# Mutating a minibinder against a DUF4262 domain-containing protein

The target is a DUF4262 domain-containing protein.

Target sequence: MNIIRAVALFAASLFSMNTSAKAPLPGFQLPKADSEYDEKVLADIKKVGWHHVHVRAEDGEPSFAYSLGFYANFGQPEIIVFGLPPHIAQQLLNITAIRFAGAKAAYETYTPYDDIAEGMRIAFIPVARQHYREYLGYAGWFYASIKADFPALQMVWPDKQGHFPWEPNYDQSFSRFQLLLDK

Starting binder sequence: EEFTEEEEEEILELEEEVLNMEDYDKEDFVNFKEEASRILIELLFLETDDDDYVNKYGGLTPEEKEKRKAEALKRVLEALREFVKRQKERAKQ

This is the structural model for those sequences.
Amino acid sequence: MNIIRAVALFAASLFSMNTSAKAPLPGFQLPKADSEYDEKVLADIKKVGWHHVHVRAEDGEPSFAYSLGFYANFGQPEIIVFGLPPHIAQQLLNITAIRFAGAKAAYETYTPYDDIAEGMRIAFIPVARQHYREYLGYAGWFYASIKADFPALQMVWPDKQGHFPWEPNYDQSFSRFQLLLDK
Amino acid sequence: EEFTEEEEEEILELEEEVLNMEDYDKEDFVNFKEEASRILIELLFLETDDDDYVNKYGGLTPEEKEKRKAEALKRVLEALREFVKRQKERAKQ
Repeated sequence: MNIIRAVALFAASLFSMNTSAKAPLPGFQLPKADSEYDEKVLADIKKVGWHHVHVRAEDGEPSFAYSLGFYANFGQPEIIVFGLPPHIAQQLLNITAIRFAGAKAAYETYTPYDDIAEGMRIAFIPVARQHYREYLGYAGWFYASIKADFPALQMVWPDKQGHFPWEPNYDQSFSRFQLLLDK
Repeated sequence: EEFTEEEEEEILELEEEVLNMEDYDKEDFVNFKEEASRILIELLFLETDDDDYVNKYGGLTPEEKEKRKAEALKRVLEALREFVKRQKERAKQ
């Protein structure tokens, strides 16, 4: 096992260590599991406070990952991110989970942050409600008791020159990896 | 420079020590997890060779990538050393 994989396994073990959920979200009830997969997801959310959902790339569609439980347990928006390798997406979601569990302030939209990933700025944008069913469908199931009324932000990463999609000099060849859900 | 076998062994030893730790400062632990996570994200980007994904470190030679991996691993080792040292010193007092 190479040392980088050992560090990754260690980090996964650290994030599996129990962190107490915050006060319950009013009106929210955990959905009834319909499968073994649902049972595992719900158990993780009870134990750790959240779970991640990963959707593989399909023909013509980029991959994406999102959090499940940030709103119910931390009072914070769910986070979705496109076009990154699954292990990287998981770690980006992990660091936001740590901050959200600590009751840190919400992220400002369209504002780059340099303290989420070393050497790369990360920004957030709102997710428009019209995209919830297509991209946050499992979260819609999880939040059914409150009619899928949960906030969500998309985590956005820059092109190789450090520009974001809303900047005029953004490299448009990167747009195929990141669908923007703010409109 | 290069990340040595001795340094790799030290990482593994310190990781095991952290995973077996039952008494630690909660704020220190949160800060350590955040720091480790930021460095791990960098390591994972440097390791990826999947052409279907954007590589933030595009344009680096293989030698430059290996140098950055070694530097990031040294930062992981230092973060482990500092966290463990602080917890041991707190336990003595």

Nothing here is measured: every structure and every outcome is a computed prediction.

## K33M and G59D

In the model, this mutant looks like a better binder than the starting design. On the binder's second helix, Met33 keeps lysine's contacts with target Leu14 and Phe15 and adds Asn18 and Ile98. An uncharged, flexible chain plausibly suits this largely hydrophobic patch. Binder Asp59 makes no lasting contact, though its contribution cannot be separated. Both mutations are kept.

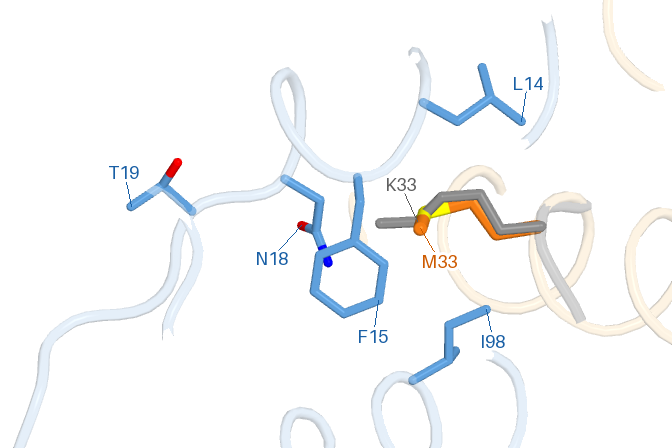
K33M beside target Leu14, Phe15 and Ile98, with the old side chain gray, the new one orange and target residues blue. Throughout, dashed lines are the polar contacts of just the one model drawn; the text goes by what most predictions agree on, which may be fewer bonds.

## E15H, L44E and N55Y

Versus the best design so far, this mutant is predicted to be the weaker binder. Binder Glu44 forms a salt bridge with target Arg5 but gives up leucine's packing against His87 and Gln91. Although binder His15 still meets target Phe10 and Tyr55 reaches target Met120, the first helix loses contacts elsewhere. The lost packing may outweigh the gains.

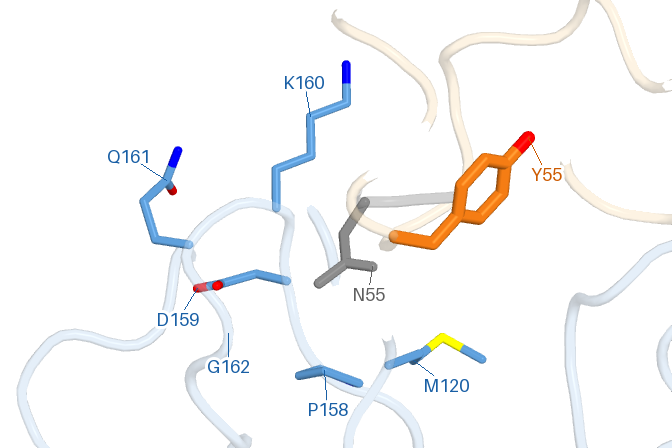
N55Y with target Met120 and Lys160.

## L43M and R75Q

Introducing L43M and R75Q is expected to leave binding about the same. Binder Met43 loses touch with target Ile4, and Gln75, on the third helix, drops a salt bridge to target Glu118. Neither contact seems essential, though new ones elsewhere may compensate. The mutations are not kept.

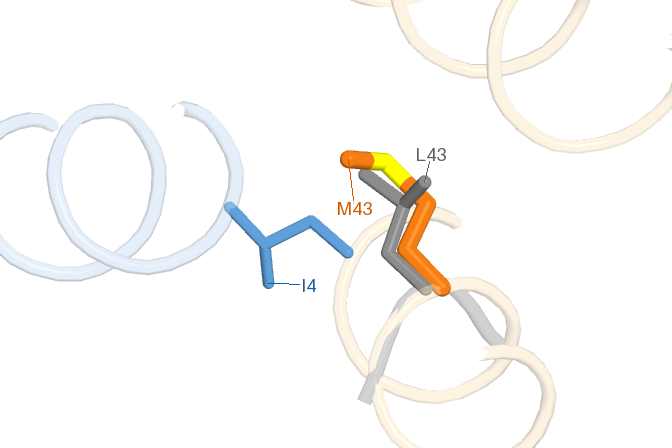
L43M with target Ile4.

## E8V and L19V

This mutant is modelled as neither better nor worse than the best design so far, and is set aside. On the binder's first helix, Val8 rests on target Ile3 as glutamate does, while the shorter Val19 keeps target Phe10 but misses Ser13. Preserving those hydrophobic contacts may be enough.

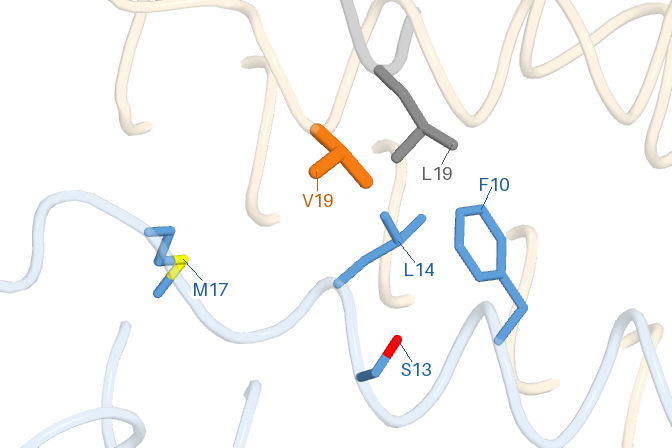
L19V with target Phe10 and Ser13.

## L12F, E15Q and V76S

Against the best design so far, this mutant is predicted to bind about equally well. Binder Phe12 leaves target Ile3, Gln15 only grazes target Ala6 and Phe10, and Ser76 leaves target Val7. These contacts appear dispensable in this pose, but nothing is carried forward.

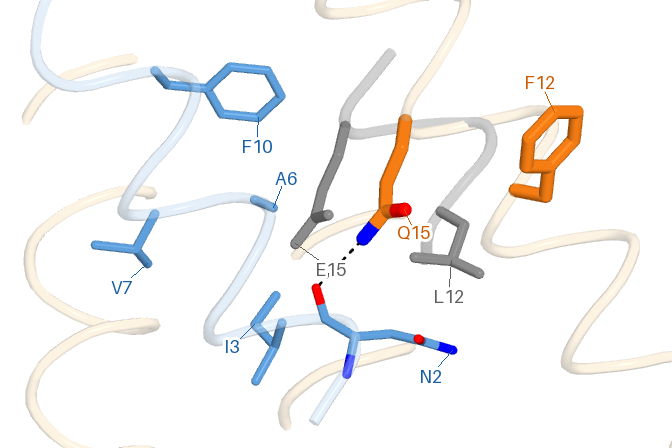
E15Q and L12F with target Ile3, Ala6 and Phe10.

## E15Q, F45S and E47D

Introducing these mutations is predicted to lower binding. Binder Phe45 covers target Leu84, Ile88 and Met120, whereas the small, polar Ser45 only brushes Ile88. The binder shifts, with its Gln15 hydrogen-bonding to the backbone of target Leu9 and its Asp47 meeting target Ile3 instead of Ile4. Since the previous mutant tolerates E15Q, the lost ring is the likeliest cause.

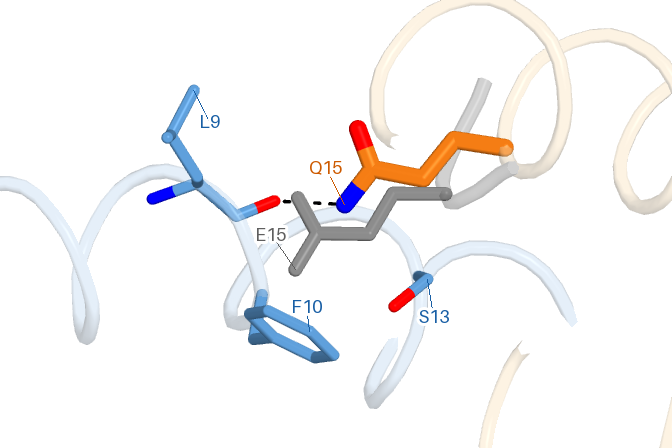
E15Q with target Leu9, Phe10 and Ser13, the old binder overlaid on the new pose.

## I11T, I41L and Y53F

The computed result is a better binder than the best design so far. On the second helix, Leu41 retains isoleucine's contacts with target Gln91, Leu92 and Ala117 and adds Ile88 and Ile95. Branching farther from the backbone may fit this hydrophobic surface better. Binder Phe53 trades target Gly83 for Trp157, while Thr11 stays on target Ile3. All three mutations are kept and share the credit.

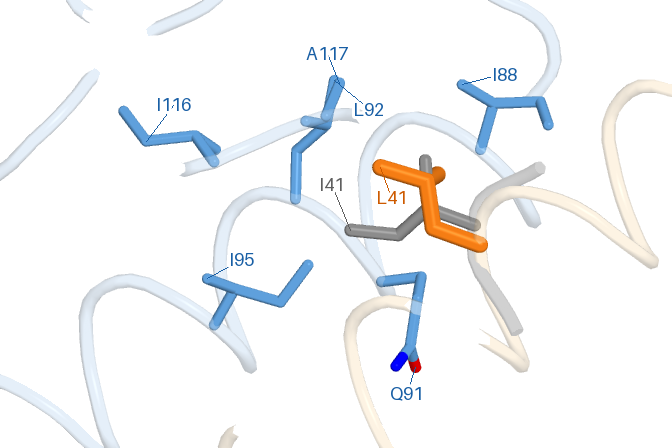
I41L with target Ile88, Leu92 and Ile95.

## E34A and K56F

Versus the best design so far, this mutant is expected to bind more weakly. Binder Ala34 loses glutamate's salt bridge to target Lys104 and most of its contact with Ile98. In the binder's loop, Phe56 moves from target Gly119 to Met120 and Trp157. Either the missing charge pair or the hydrophobic loop residue could be responsible.

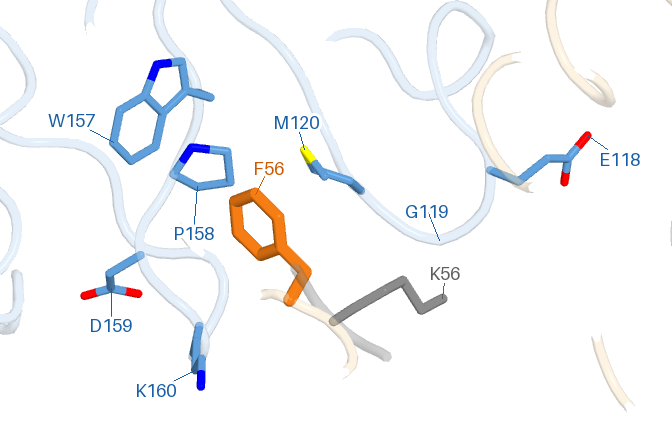
K56F with target Gly119, Met120 and Trp157.

## V18I, F29S and K56N

These mutations are predicted to leave binding intact, and are not kept. Binder Ile18 still lies on target Phe10. Binder Ser29 gives up packing against target Leu14 and Met17 but hydrogen-bonds to Asn18, and binder Asn56 bonds to the backbone of target Gly119. The polar contacts may offset the lost ring.

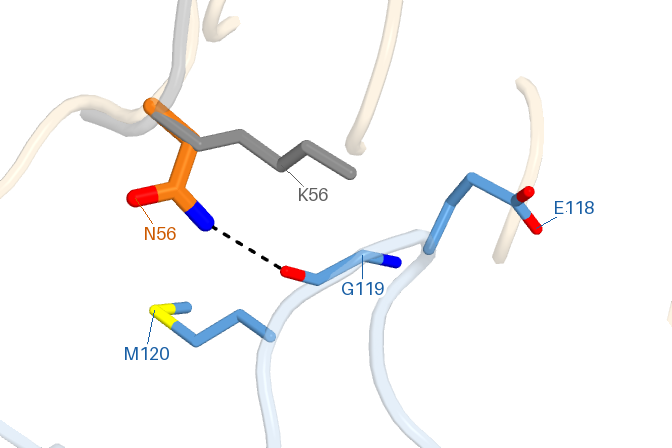
K56N with target Glu118, Gly119 and Met120.

## L41M and D52E

In the model, this mutant looks like a far worse binder than the best design so far. Binder Met41 touches the same target residues as leucine, and Glu52 in the loop makes fuller contact with target Phe177. The contacts do not explain so large a drop.

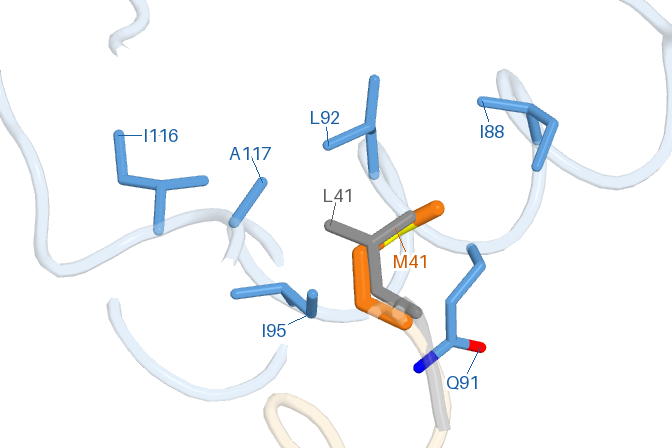
L41M with target Ile88, Leu92 and Ile95.

## L40Q and L41I

Compared with the best design so far, this mutant has weaker predicted binding. Binder Ile41 loses target Ile88 and Ile95, supporting the idea that leucine's shape matters. However, binder Gln40 also trades target Ala8 for Ile3 and Ile4, and the first helix loses contacts with that same Ile3, so the cause is not isolated.

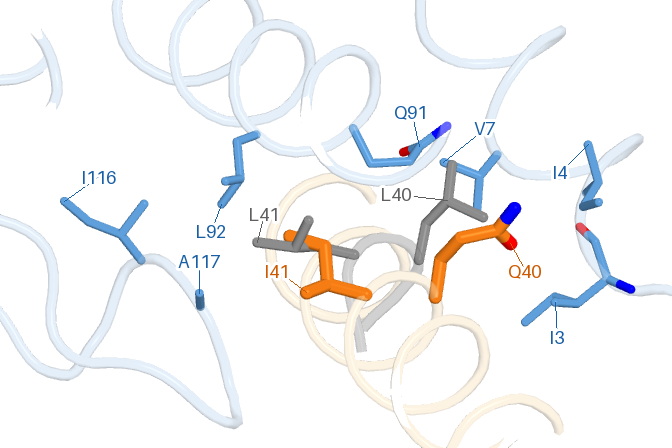
L41I and L40Q with target Ile3, Ile4, Gln91 and Leu92.

## E15A, L44M and V54G

Introducing these mutations is expected to leave binding much as it is. Binder Ala15 keeps target Phe10, and Met44 keeps target His87 and Gln91. Binder Gly54 sheds valine's packing against target Trp157 and Asp159, apparently at little cost. The mutant is set aside.

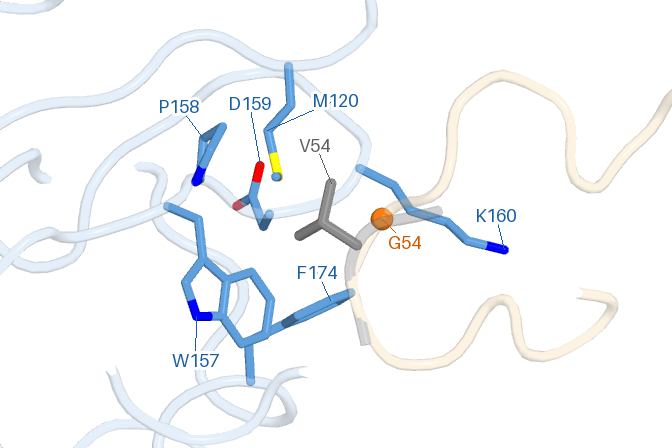
V54G with target Trp157, Asp159 and Phe174.

## V18A, L19M and R38Q

This mutant is modelled as no better or worse than the best design so far. Binder Ala18 stays on target Phe10, the longer Met19 extends to target Leu14 and Met17, and Gln38 hydrogen-bonds to the target backbone at Ile116 and Glu118. Added contacts need not improve a prediction, and these mutations are not kept.

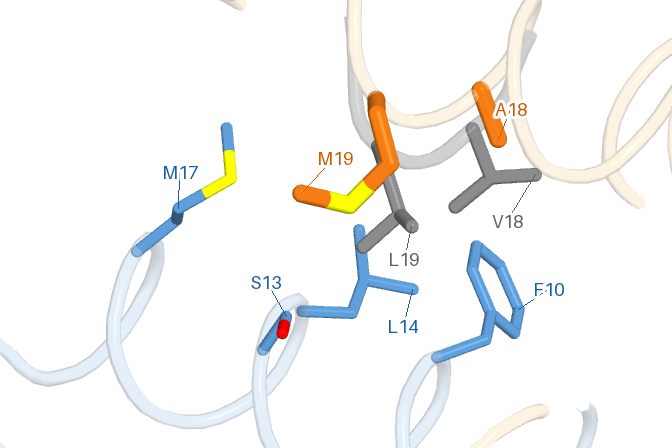
L19M and V18A with target Phe10, Leu14 and Met17.

## K26R, L41I and E42R

Versus the best design so far, this mutant is predicted to be the weaker binder. Binder Arg26 hydrogen-bonds to target Asn18, and Arg42 pairs with target Glu118. Yet binder Ile41 again loses target Ile88 and Ile95. Both mutants that restore isoleucine fall behind, suggesting that this packing is hard to replace.

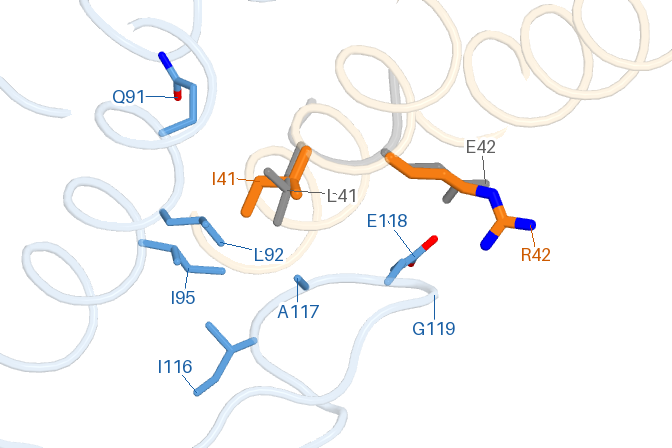
L41I and E42R with target Leu92, Ile95 and Glu118.

## D52Q and V76Y

Introducing D52Q and V76Y leaves computed binding about the same, and neither is kept. Binder Gln52 only skims target Lys160, Phe174 and Phe177, while Tyr76 keeps target Val7 and adds Phe10. With both serine and tyrosine tolerated, binder position 76 seems undemanding.

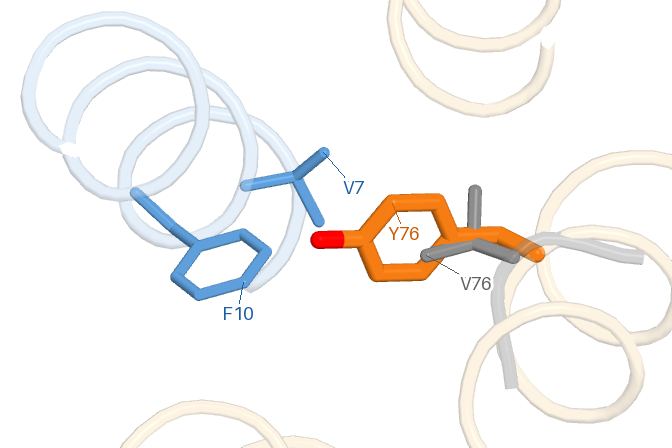
V76Y with target Val7 and Phe10.

## L44R and F53Y

In the model, this mutant looks like a better binder than the best design so far. Binder Arg44 keeps target His87 but leaves Gln91. Binder Tyr53, with its hydroxyl restored, hydrogen-bonds to the backbone of target Gly83 and lies against Trp157 and Phe177. The binder also repositions, bringing its Glu15 into a salt bridge with target Arg5.

Both mutations are kept. Since Y53F and F53Y each appear in an improved mutant, the preference at position 53 may depend on context, or the accompanying mutations may drive the gains.

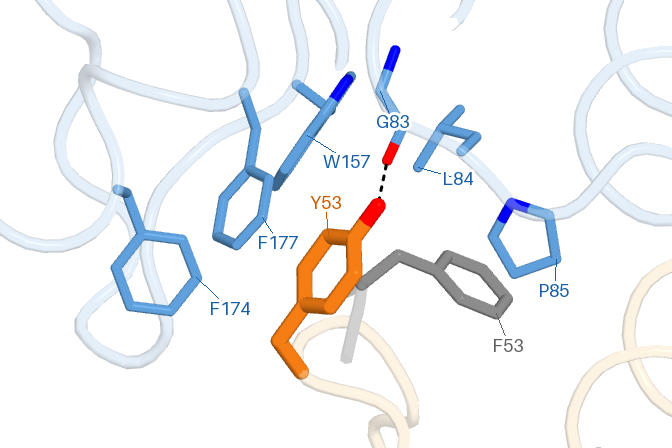
F53Y with target Gly83, Trp157 and Phe177.

## E15A and K56I

Against the best design so far, this mutant is predicted to bind far more weakly. Binder Ala15 loses the salt bridge to target Arg5, Ile56 exchanges a hydrogen bond to the backbone of target Glu118 for contact with Met120, and the pose changes. E15A is tolerated earlier, when there is no such bridge to lose, so its cost may depend on the pose. A hydrophobic residue at binder position 56 also accompanies a decline once again.

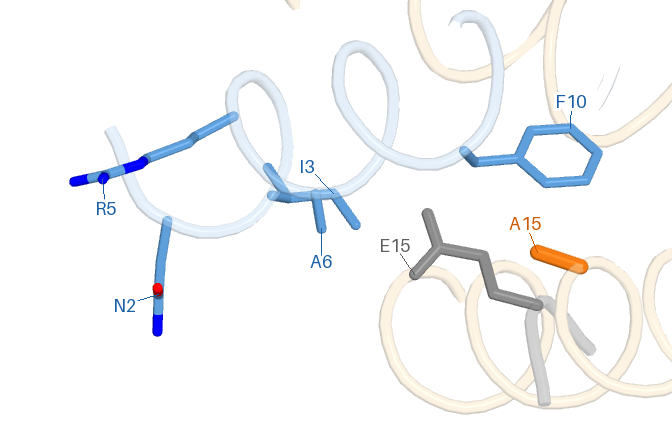
E15A with target Arg5, Ala6 and Phe10.

## The final design and what the target wants

The best design overall carries I11T, K33M, I41L, L44R and G59D, with position 53 back to tyrosine. It is predicted to be far better than the starting design, and its interface is modelled with confidence.

Final sequence: EEFTEEEEEETLELEEEVLNMEDYDKEDFVNFMEEASRILLELRFLETDDDDYVNKYGDLTPEEKEKRKAEALKRVLEALREFVKRQKERAKQ

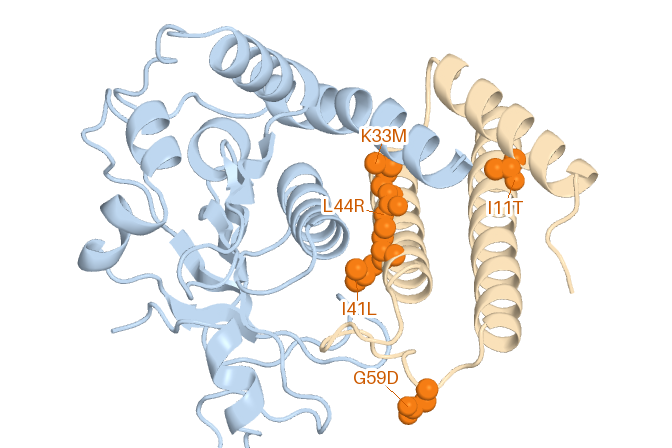
The final complex, with the target pale blue, the binder pale orange and side chains that differ from the start as orange spheres.

The predictions favor a hydrophobic face on the binder's second helix: Met33 against target Val7, Phe10 and Ile98, Leu41 against target Leu92, Ile95 and Ala117, and Phe45 against target Ile88 and Met120. An aromatic residue at binder position 53 extends the interface to target Trp157, while nonpolar side chains at binder positions 18 and 19 cover target Phe10 with some freedom in size.

Around this core, they favor binder Glu15 and Glu34 opposite target Arg5 and Lys104 respectively, Arg44 beside target His87, and a polar residue at binder position 56 near the target backbone.

They disfavor isoleucine or methionine at binder position 41, serine at 45, glutamate at 44, hydrophobic residues at 56, and removing Glu15 or Glu34 once it forms a salt bridge. Every mutant combines mutations, so each of these preferences remains an inference.